Engineer: What surface of the target does this minibinder cover?

Analyst: A patch of a bacterial VOC domain-containing protein, made up of an acidic helix, the end of another helix with the loop after it, and a nearby hairpin turn. The structures and every shift in binding are computed, with no measurement to confirm them.

Engineer: The target sequence is MKVIGIDHVQLAMPHGGEYEAREFFVDVLGMEEIRKPAHLAINGGCWFTSGNAHIHCGVEHDFMPAQRAHPALLVDDLPSLVTKLEENGYPFTPGKPLDGYRRGDVSDPFGNRIELMQKV

The binder starts as MLIMSEEEARAFRAFAQEWRRRYGDRMTSKEARKALRVIMARYIRGELSPEELLEAMEEAARSLLARGEGVSEEEAALLLEMARRSLE

The two are predicted to dock like this:
């Protein structure tokens, strides 16, 4: 018996953050919003998908982003995405070298650390 | 270019948390929030003096108001207030 993958990653955001999450994850990162089941939607939040990546942004009272914990998302064209991030005012931090990858970090609108990686 | 070191990125995230705590409900314009991110990133990177930060915010506020779309006079004034408080 073994773990076979990641179903989703839960991120947190403050109350009312859904429009900013959509701007970032859909409009900038190119993900798609999917509908939450009705019994979960009452608590707010929003779900995003792209290929095998699933991000759940949940409302957290007294939200504070983690200092170290973060997801790493695979992207198809990191240089082009970095240009788009800059055009939308999201600074990018190049990551330390990792053979076979381009990578670095961006902060989402709420201060969550998001790593972006491209296999090369 | 908005390329940051790890230390600069940590400062930028701290700024984002603080401004959202103080002003989050009062800045709804996408263009104003973008201008805020760009200008503060340049300041955190050491590209702007305190005086240049205030000048850049004034220019952004003036430009966004002149375009007449999505930015109120209150939001434009808030850009300046946030810049001044960032210097305290």
């Amino acid at each position: 018996m073994k773990v076979i993958g990641i179903d989703h990653v839960q991120l947190a955001m403050p109350h009312g953050g859904e429009y900013e999450a959509r701007e970032f994850f859909v409009d900038v990162l190119g993900m798609e919003e999917i509908r939450k089941p009705a019994h979960l939607a009452i608590n707010g939040g929003c779900w995003f998908t792209s290929g095998n990546a699933h991000i759940h942004c949940g409302v957290e009272h007294d939200f504070m982003p983690a200092q170290r914990a973060h997801p790493a998302l695979l992207v198809d064209d990191l240089p082009s995405l970095v240009t788009k991030l800059e055009e939308n005012g999201y600074p990018f931090t190049p990551g330390k070298p990792l053979d076979g990858y381009r990578r670095g970090d961006v902060s989402d609108p709420f201060g969550n650390r998001i790593e972006l990686m491209q296999k090369v | 270019m908005l390329i940051m070191s790890e230390e600069e990125a940590r400062a930028f995230r701290a700024f984002a948390q603080e401004w959202r705590r103080r002003y989050g409900d009062r800045m709804t314009s996408k263009e104003a929030r973008k201008a805020l991110r760009v200008i503060m990133a340049r300041y955190i990177r050491g590209e702007l003096s305190p005086e240049e930060l205030l000048e850049a915010m004034e220019e952004a506020a003036r430009s966004l108001l002149a375009r007449g779309e999505g930015v109120s006079e209150e939001e434009a004034a808030l850009l300046l207030e946030m810049a001044r408080r960032s210097l305290e």

How do they meet?

Analyst: The binder's N-terminal loop pairs backbone to backbone with target F92. Its first helix lies across target P91, S107, G111 and P65, while its second reaches target E23 and the stretch from E87 to Y90.

Engineer: The first candidate swaps R to Y at position 37 of the binder. What happens?

Analyst: Computed binding drops sharply. Arginine hydrogen-bonds to the backbone of target N88 and G89 and rests against G89 and Y90, whereas tyrosine only touches G89. A helix end exposes carbonyl oxygens, which probably suit arginine's positive, hydrogen-donating tip.

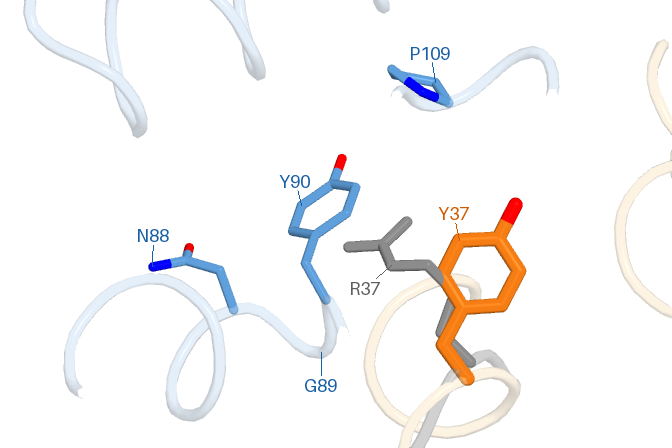
R to Y at position 37 near target N88, G89 and Y90, with the old side chain gray, the new one orange and target residues blue. Throughout, dashed lines are the polar contacts of just the one model drawn; a bond that most other predictions lack is treated as absent in the text.

Engineer: And A to L at position 16, in the first helix?

Analyst: That is predicted to strengthen binding. Alanine has no lasting contact, but leucine brushes target S107, D108, P109 and G111, and binder R33 now leans on target E20. The larger side chain may fill a gap beside the turn. This becomes the best design so far.

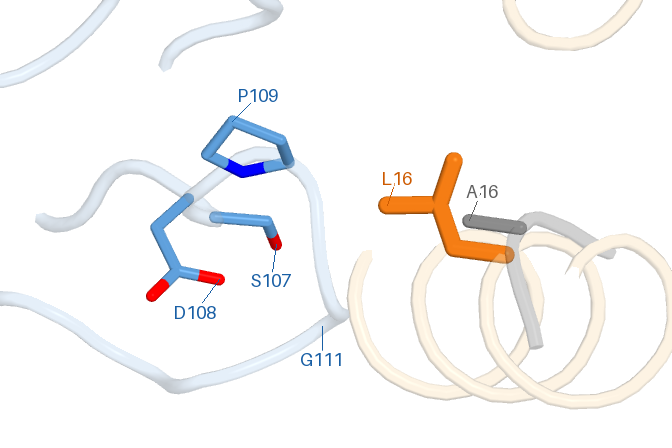
A to L at position 16, with target S107, D108, P109 and G111.

Engineer: With L16 in place, what about M to Q at position 27?

Analyst: Computed binding holds level. In this loop, methionine makes no regular contact and glutamine only grazes target Y19, so M27 stays.

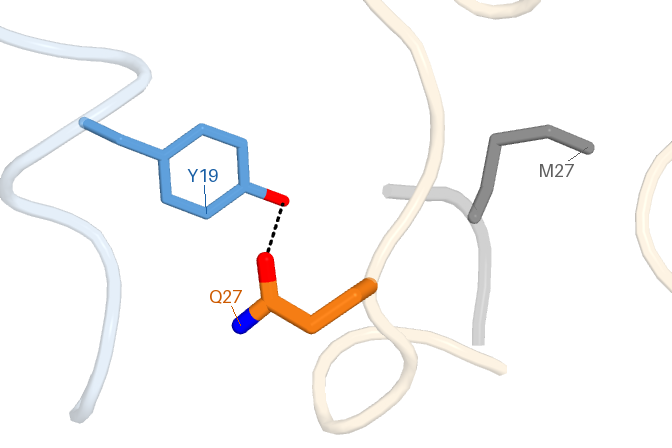
M to Q at position 27 near target Y19, with the old binder superimposed on the new pose.

Engineer: R to F at position 21, in the first helix?

Analyst: No real change is predicted, and neither side chain engages the target steadily. Binder K30 gains a salt bridge to target D27, while binder K34 loses its hydrogen bond to target E87. The swap is left out.

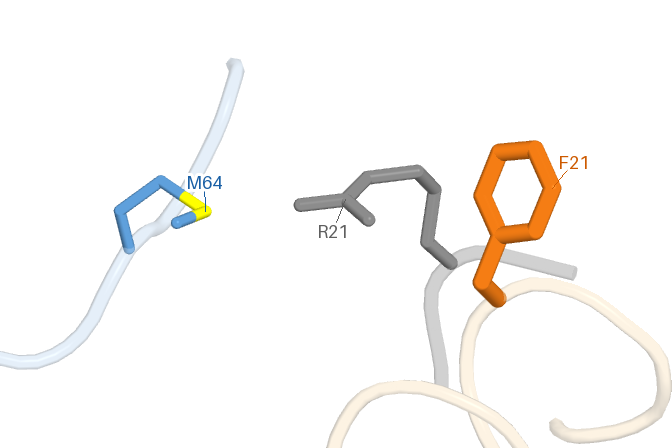
R to F at position 21, with target M64.

Engineer: What does R to Y at position 13 do?

Analyst: It is predicted to weaken binding. From the first helix, arginine lies against target S107, G111 and R113; tyrosine keeps only S107. Binder R33 also loses a salt bridge to target E20, though binder K30 gains one to target D27. A rigid ring may fit this turn poorly.

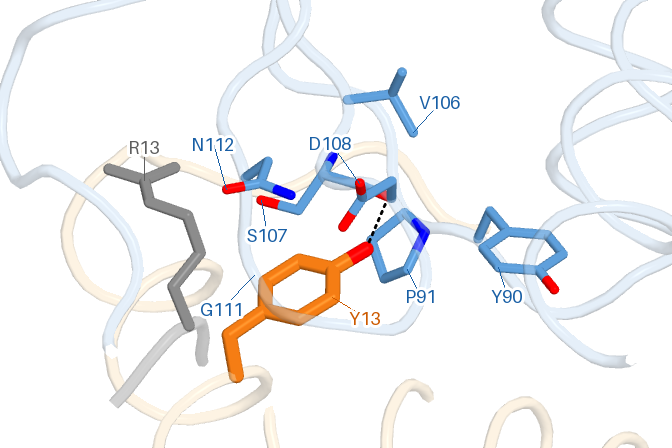
R to Y at position 13, with target residues including S107, D108 and G111.

Engineer: In the second helix, K to N at position 30?

Analyst: Computed binding goes down. Both residues touch target E23, but asparagine is shorter and neutral, so I infer that this acidic surface favors a long, positive side chain. Binder K34 also loses its bond to target E87, although that loss was tolerated with F21.

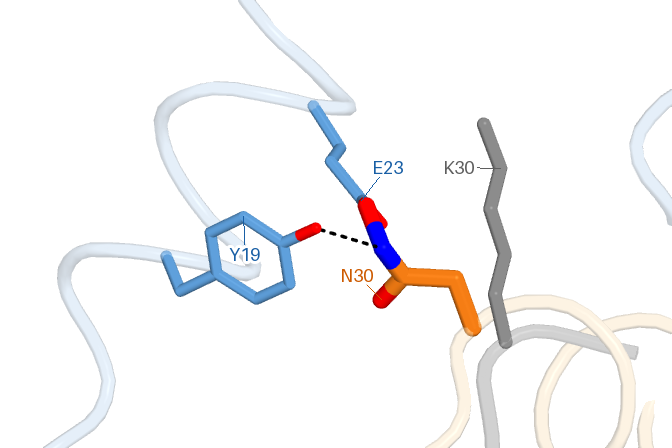
K to N at position 30, with target Y19 and E23.

Engineer: How does M to L at position 4, in the N-terminal loop, fare?

Analyst: Computed binding goes up. Like methionine, leucine sits against target P91 and hydrogen-bonds through its backbone to F92 and T93. The differences lie elsewhere: binder F12, V38 and A41 gain contact with target S107, G89 and P91 respectively, while binder L2 leaves target E86 and binder R33 loses its bridge to target E20. Branched leucine may seat the helices more snugly. The best design so far now carries L4 and L16.

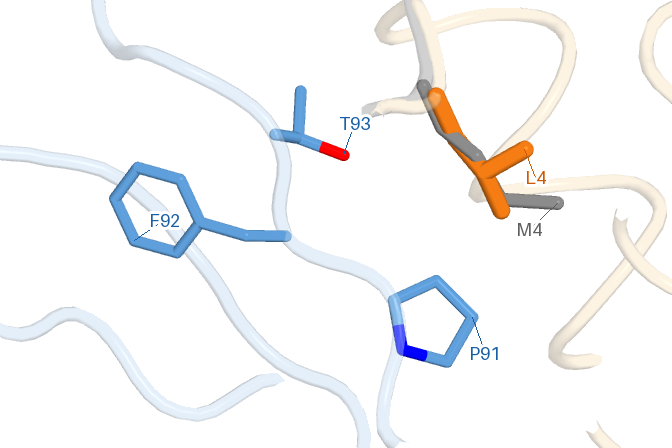
M to L at position 4, with target P91, F92 and T93.

Engineer: On that design, A to G at position 9?

Analyst: Predicted binding is essentially unchanged. Either residue just skims target T93 from the first helix, so the methyl group seems to add little. A9 remains.

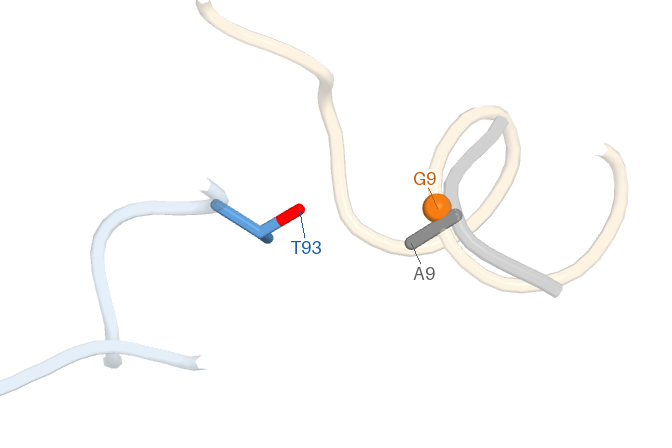
A to G at position 9, with target T93.

Engineer: M to A at position 57?

Analyst: This candidate leaves computed binding about where it was. The position is in the third helix, and neither residue has a lasting target contact. M57 is kept.

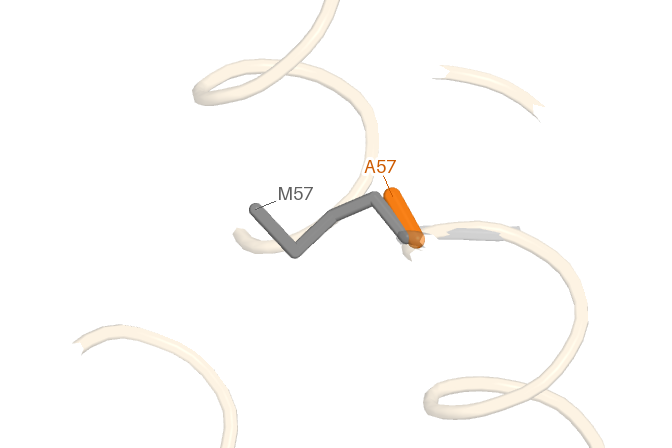
M to A at position 57, with no target residue near enough to draw.

Engineer: R to K at position 45, in the second helix?

Analyst: The prediction hardly moves. The charge is preserved, and neither side chain holds on to the target. Binder L2 regains contact with target E86 to no evident benefit, so R45 stays.

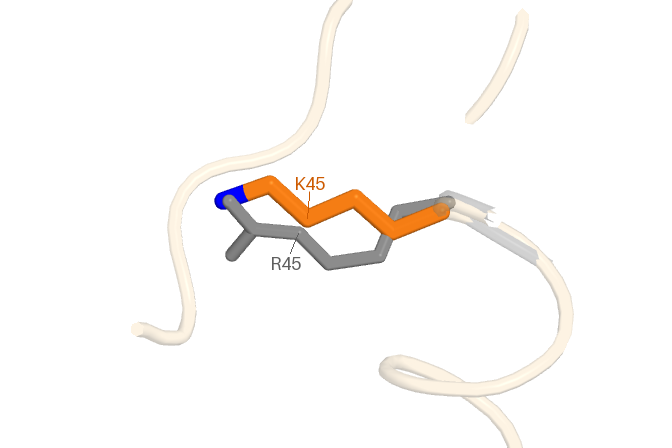
R to K at position 45, where no target residue is close enough to show.

Engineer: What about R to Y at position 13 again, now alongside L4?

Analyst: Computed binding falls here too. Tyrosine again keeps target S107 and gives up G111 and R113, while binder F12 and L16 lose target S107 and G111 respectively. This time binder R33 gains the bridge to target E20, so that bridge is unlikely to explain tyrosine's cost.

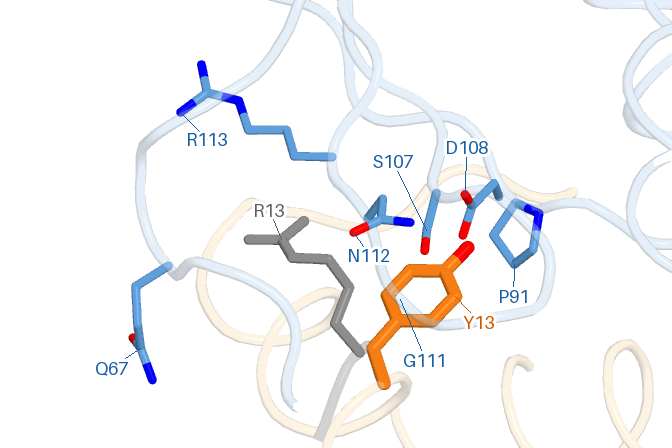
R to Y at position 13, with target residues including S107, G111 and R113.

Engineer: Q to N at position 17, in the first helix?

Analyst: It makes little difference to predicted binding. Glutamine rests on target M64 and P65. The shorter asparagine keeps P65 and hydrogen-bonds to the backbone of F63, while binder R21 takes over M64. That looks like an even trade, and Q17 stays.

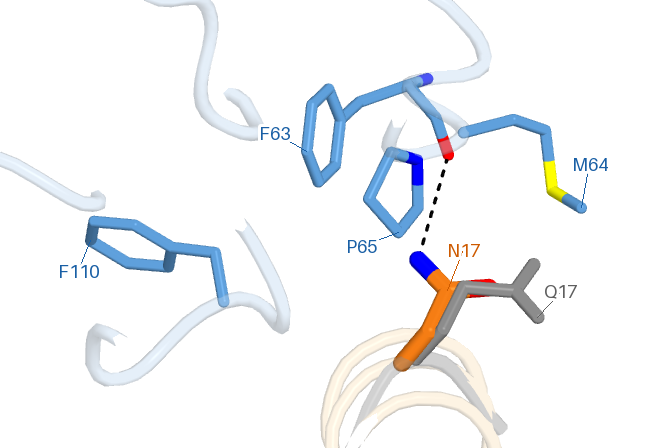
Q to N at position 17, with target F63, M64, P65 and F110.

Engineer: L to T at position 2, in the N-terminal loop?

Analyst: The swap is predicted to weaken binding. Leucine covers target G89 and P91 and pairs its backbone with F92; threonine retains only P91. Binder F12, L16 and K34 also lose contacts, despite gains at binder M1, R20 and K30. The larger nonpolar side chain probably holds the loop in place for backbone pairing.

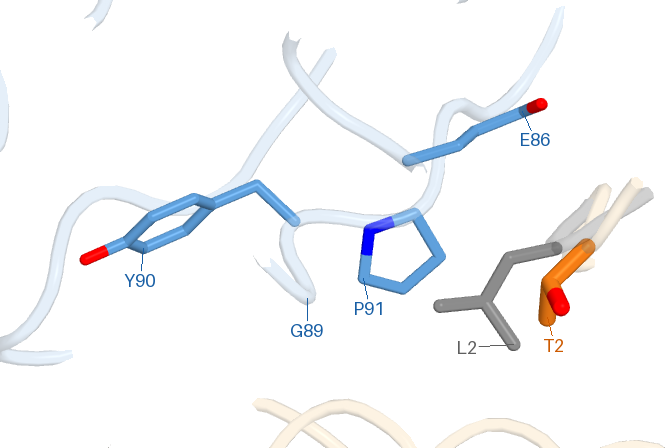
L to T at position 2, with target E86, G89, Y90 and P91.

Engineer: And K to R at position 30?

Analyst: Computed binding stays about the same. Arginine keeps target E23 and adds a salt bridge to target D27, while binder Q17 slips off target M64. Set beside asparagine, this suggests that length and positive charge matter more than the extra bridge. K30 is retained.

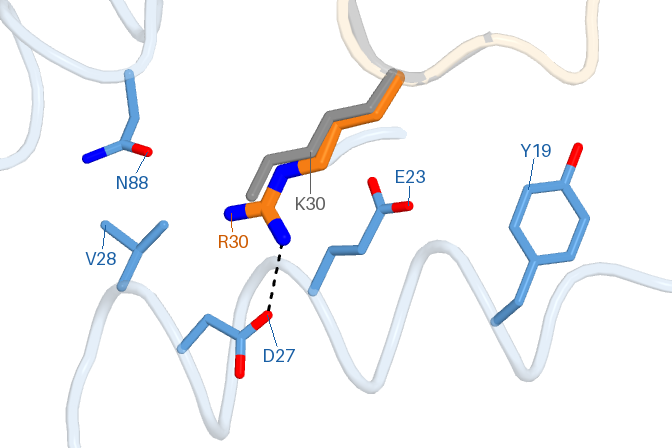
K to R at position 30, with target residues including E23 and D27.

Engineer: M to A at position 1?

Analyst: No appreciable shift is predicted. The hydrogen bond to target E86 comes from the binder's backbone, so alanine makes it too. The swap is not carried forward.

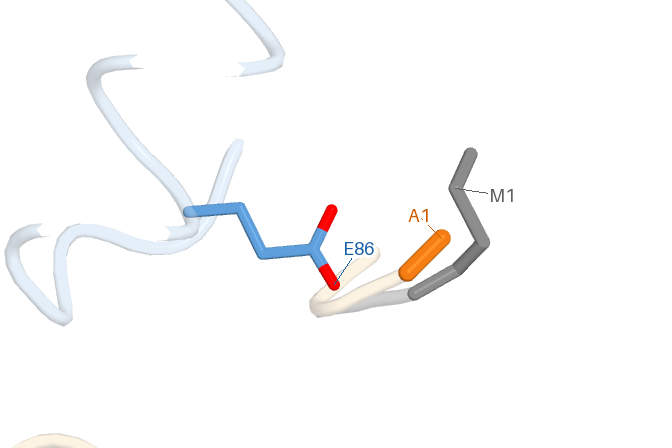
M to A at position 1, with target E86.

Engineer: How about R to V at position 13?

Analyst: Predicted binding is roughly level. Valine keeps target G111 but loses S107 and R113, and binder F12, L16 and Q17 shed contacts. In return, binder Q17 and R20 hydrogen-bond to the backbone of target F110 and P109 respectively, and binder R33 bridges to target E20. Charge therefore seems dispensable here, and tyrosine's trouble may be its bulk or its loss of G111. R13 stays.

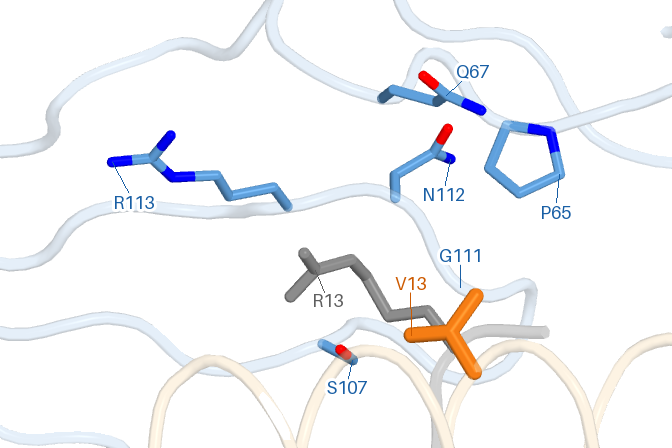
R to V at position 13, with target residues including S107, G111 and R113.

Engineer: R to L at position 37?

Analyst: That is predicted to weaken binding greatly. Leucine touches target G89 and Y90 but cannot make arginine's hydrogen bonds to the N88 and G89 backbone. Binder F12, R13 and L16 also lose contacts, though binder L2 gains target E86. Tyrosine lost the same bonds, which points to them as the anchor.

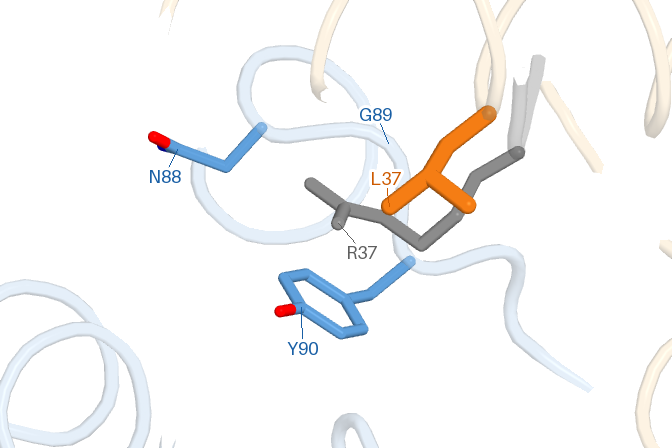
R to L at position 37, with target N88, G89 and Y90.

Engineer: S to E at position 5, in the N-terminal loop?

Analyst: Computed binding is largely unaffected. Both residues only graze target T93, and the added charge finds no partner. S5 remains.

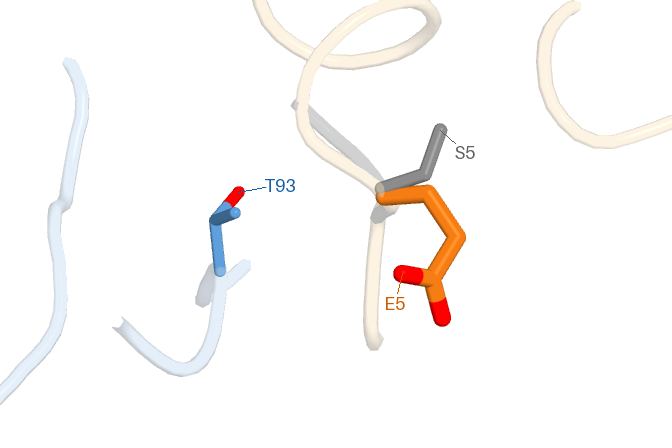
S to E at position 5, with target T93.

Engineer: And I to V at position 3, in the same loop?

Analyst: The candidate is predicted to bind about equally well. Isoleucine touches target F92 and P94, and the smaller valine only P94, so the extra carbon appears to matter little. I3 is kept.

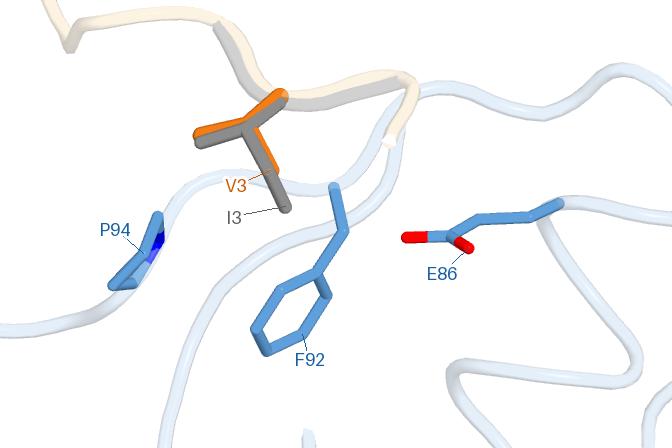
I to V at position 3, with target E86, F92 and P94.

Engineer: Which design comes out best overall?

Analyst: The one with A to L at position 16 and M to L at position 4. Its computed binding is far stronger than the starting design's, and its interface is modelled with confidence. Its sequence is MLILSEEEARAFRAFLQEWRRRYGDRMTSKEARKALRVIMARYIRGELSPEELLEAMEEAARSLLARGEGVSEEEAALLLEMARRSLE

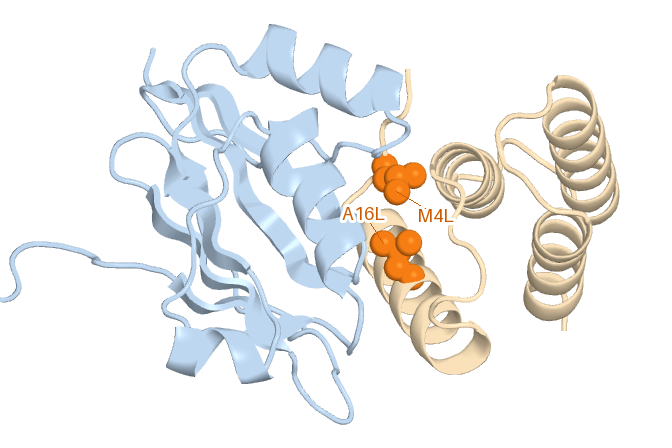
The final complex, with the target pale blue, the binder pale orange and the side chains that differ from the start as orange spheres.

Engineer: So what does this target want from a binder?

Analyst: Above all, the predictions favor arginine at binder position 37, hydrogen-bonding to the backbone of target N88 and G89. They favor leucines at binder positions 2 and 4, covering target P91 while their backbones pair with F92, and another at 16 beside target G111. Binder position 30 prefers lysine or arginine facing target E23, and 13 accepts arginine or valine. Binder F12, R20, R33 and K34 also line the interface, but no swap tests them. The changes to avoid, by these predictions, are tyrosine or leucine at 37, tyrosine at 13, threonine at 2 and asparagine at 30.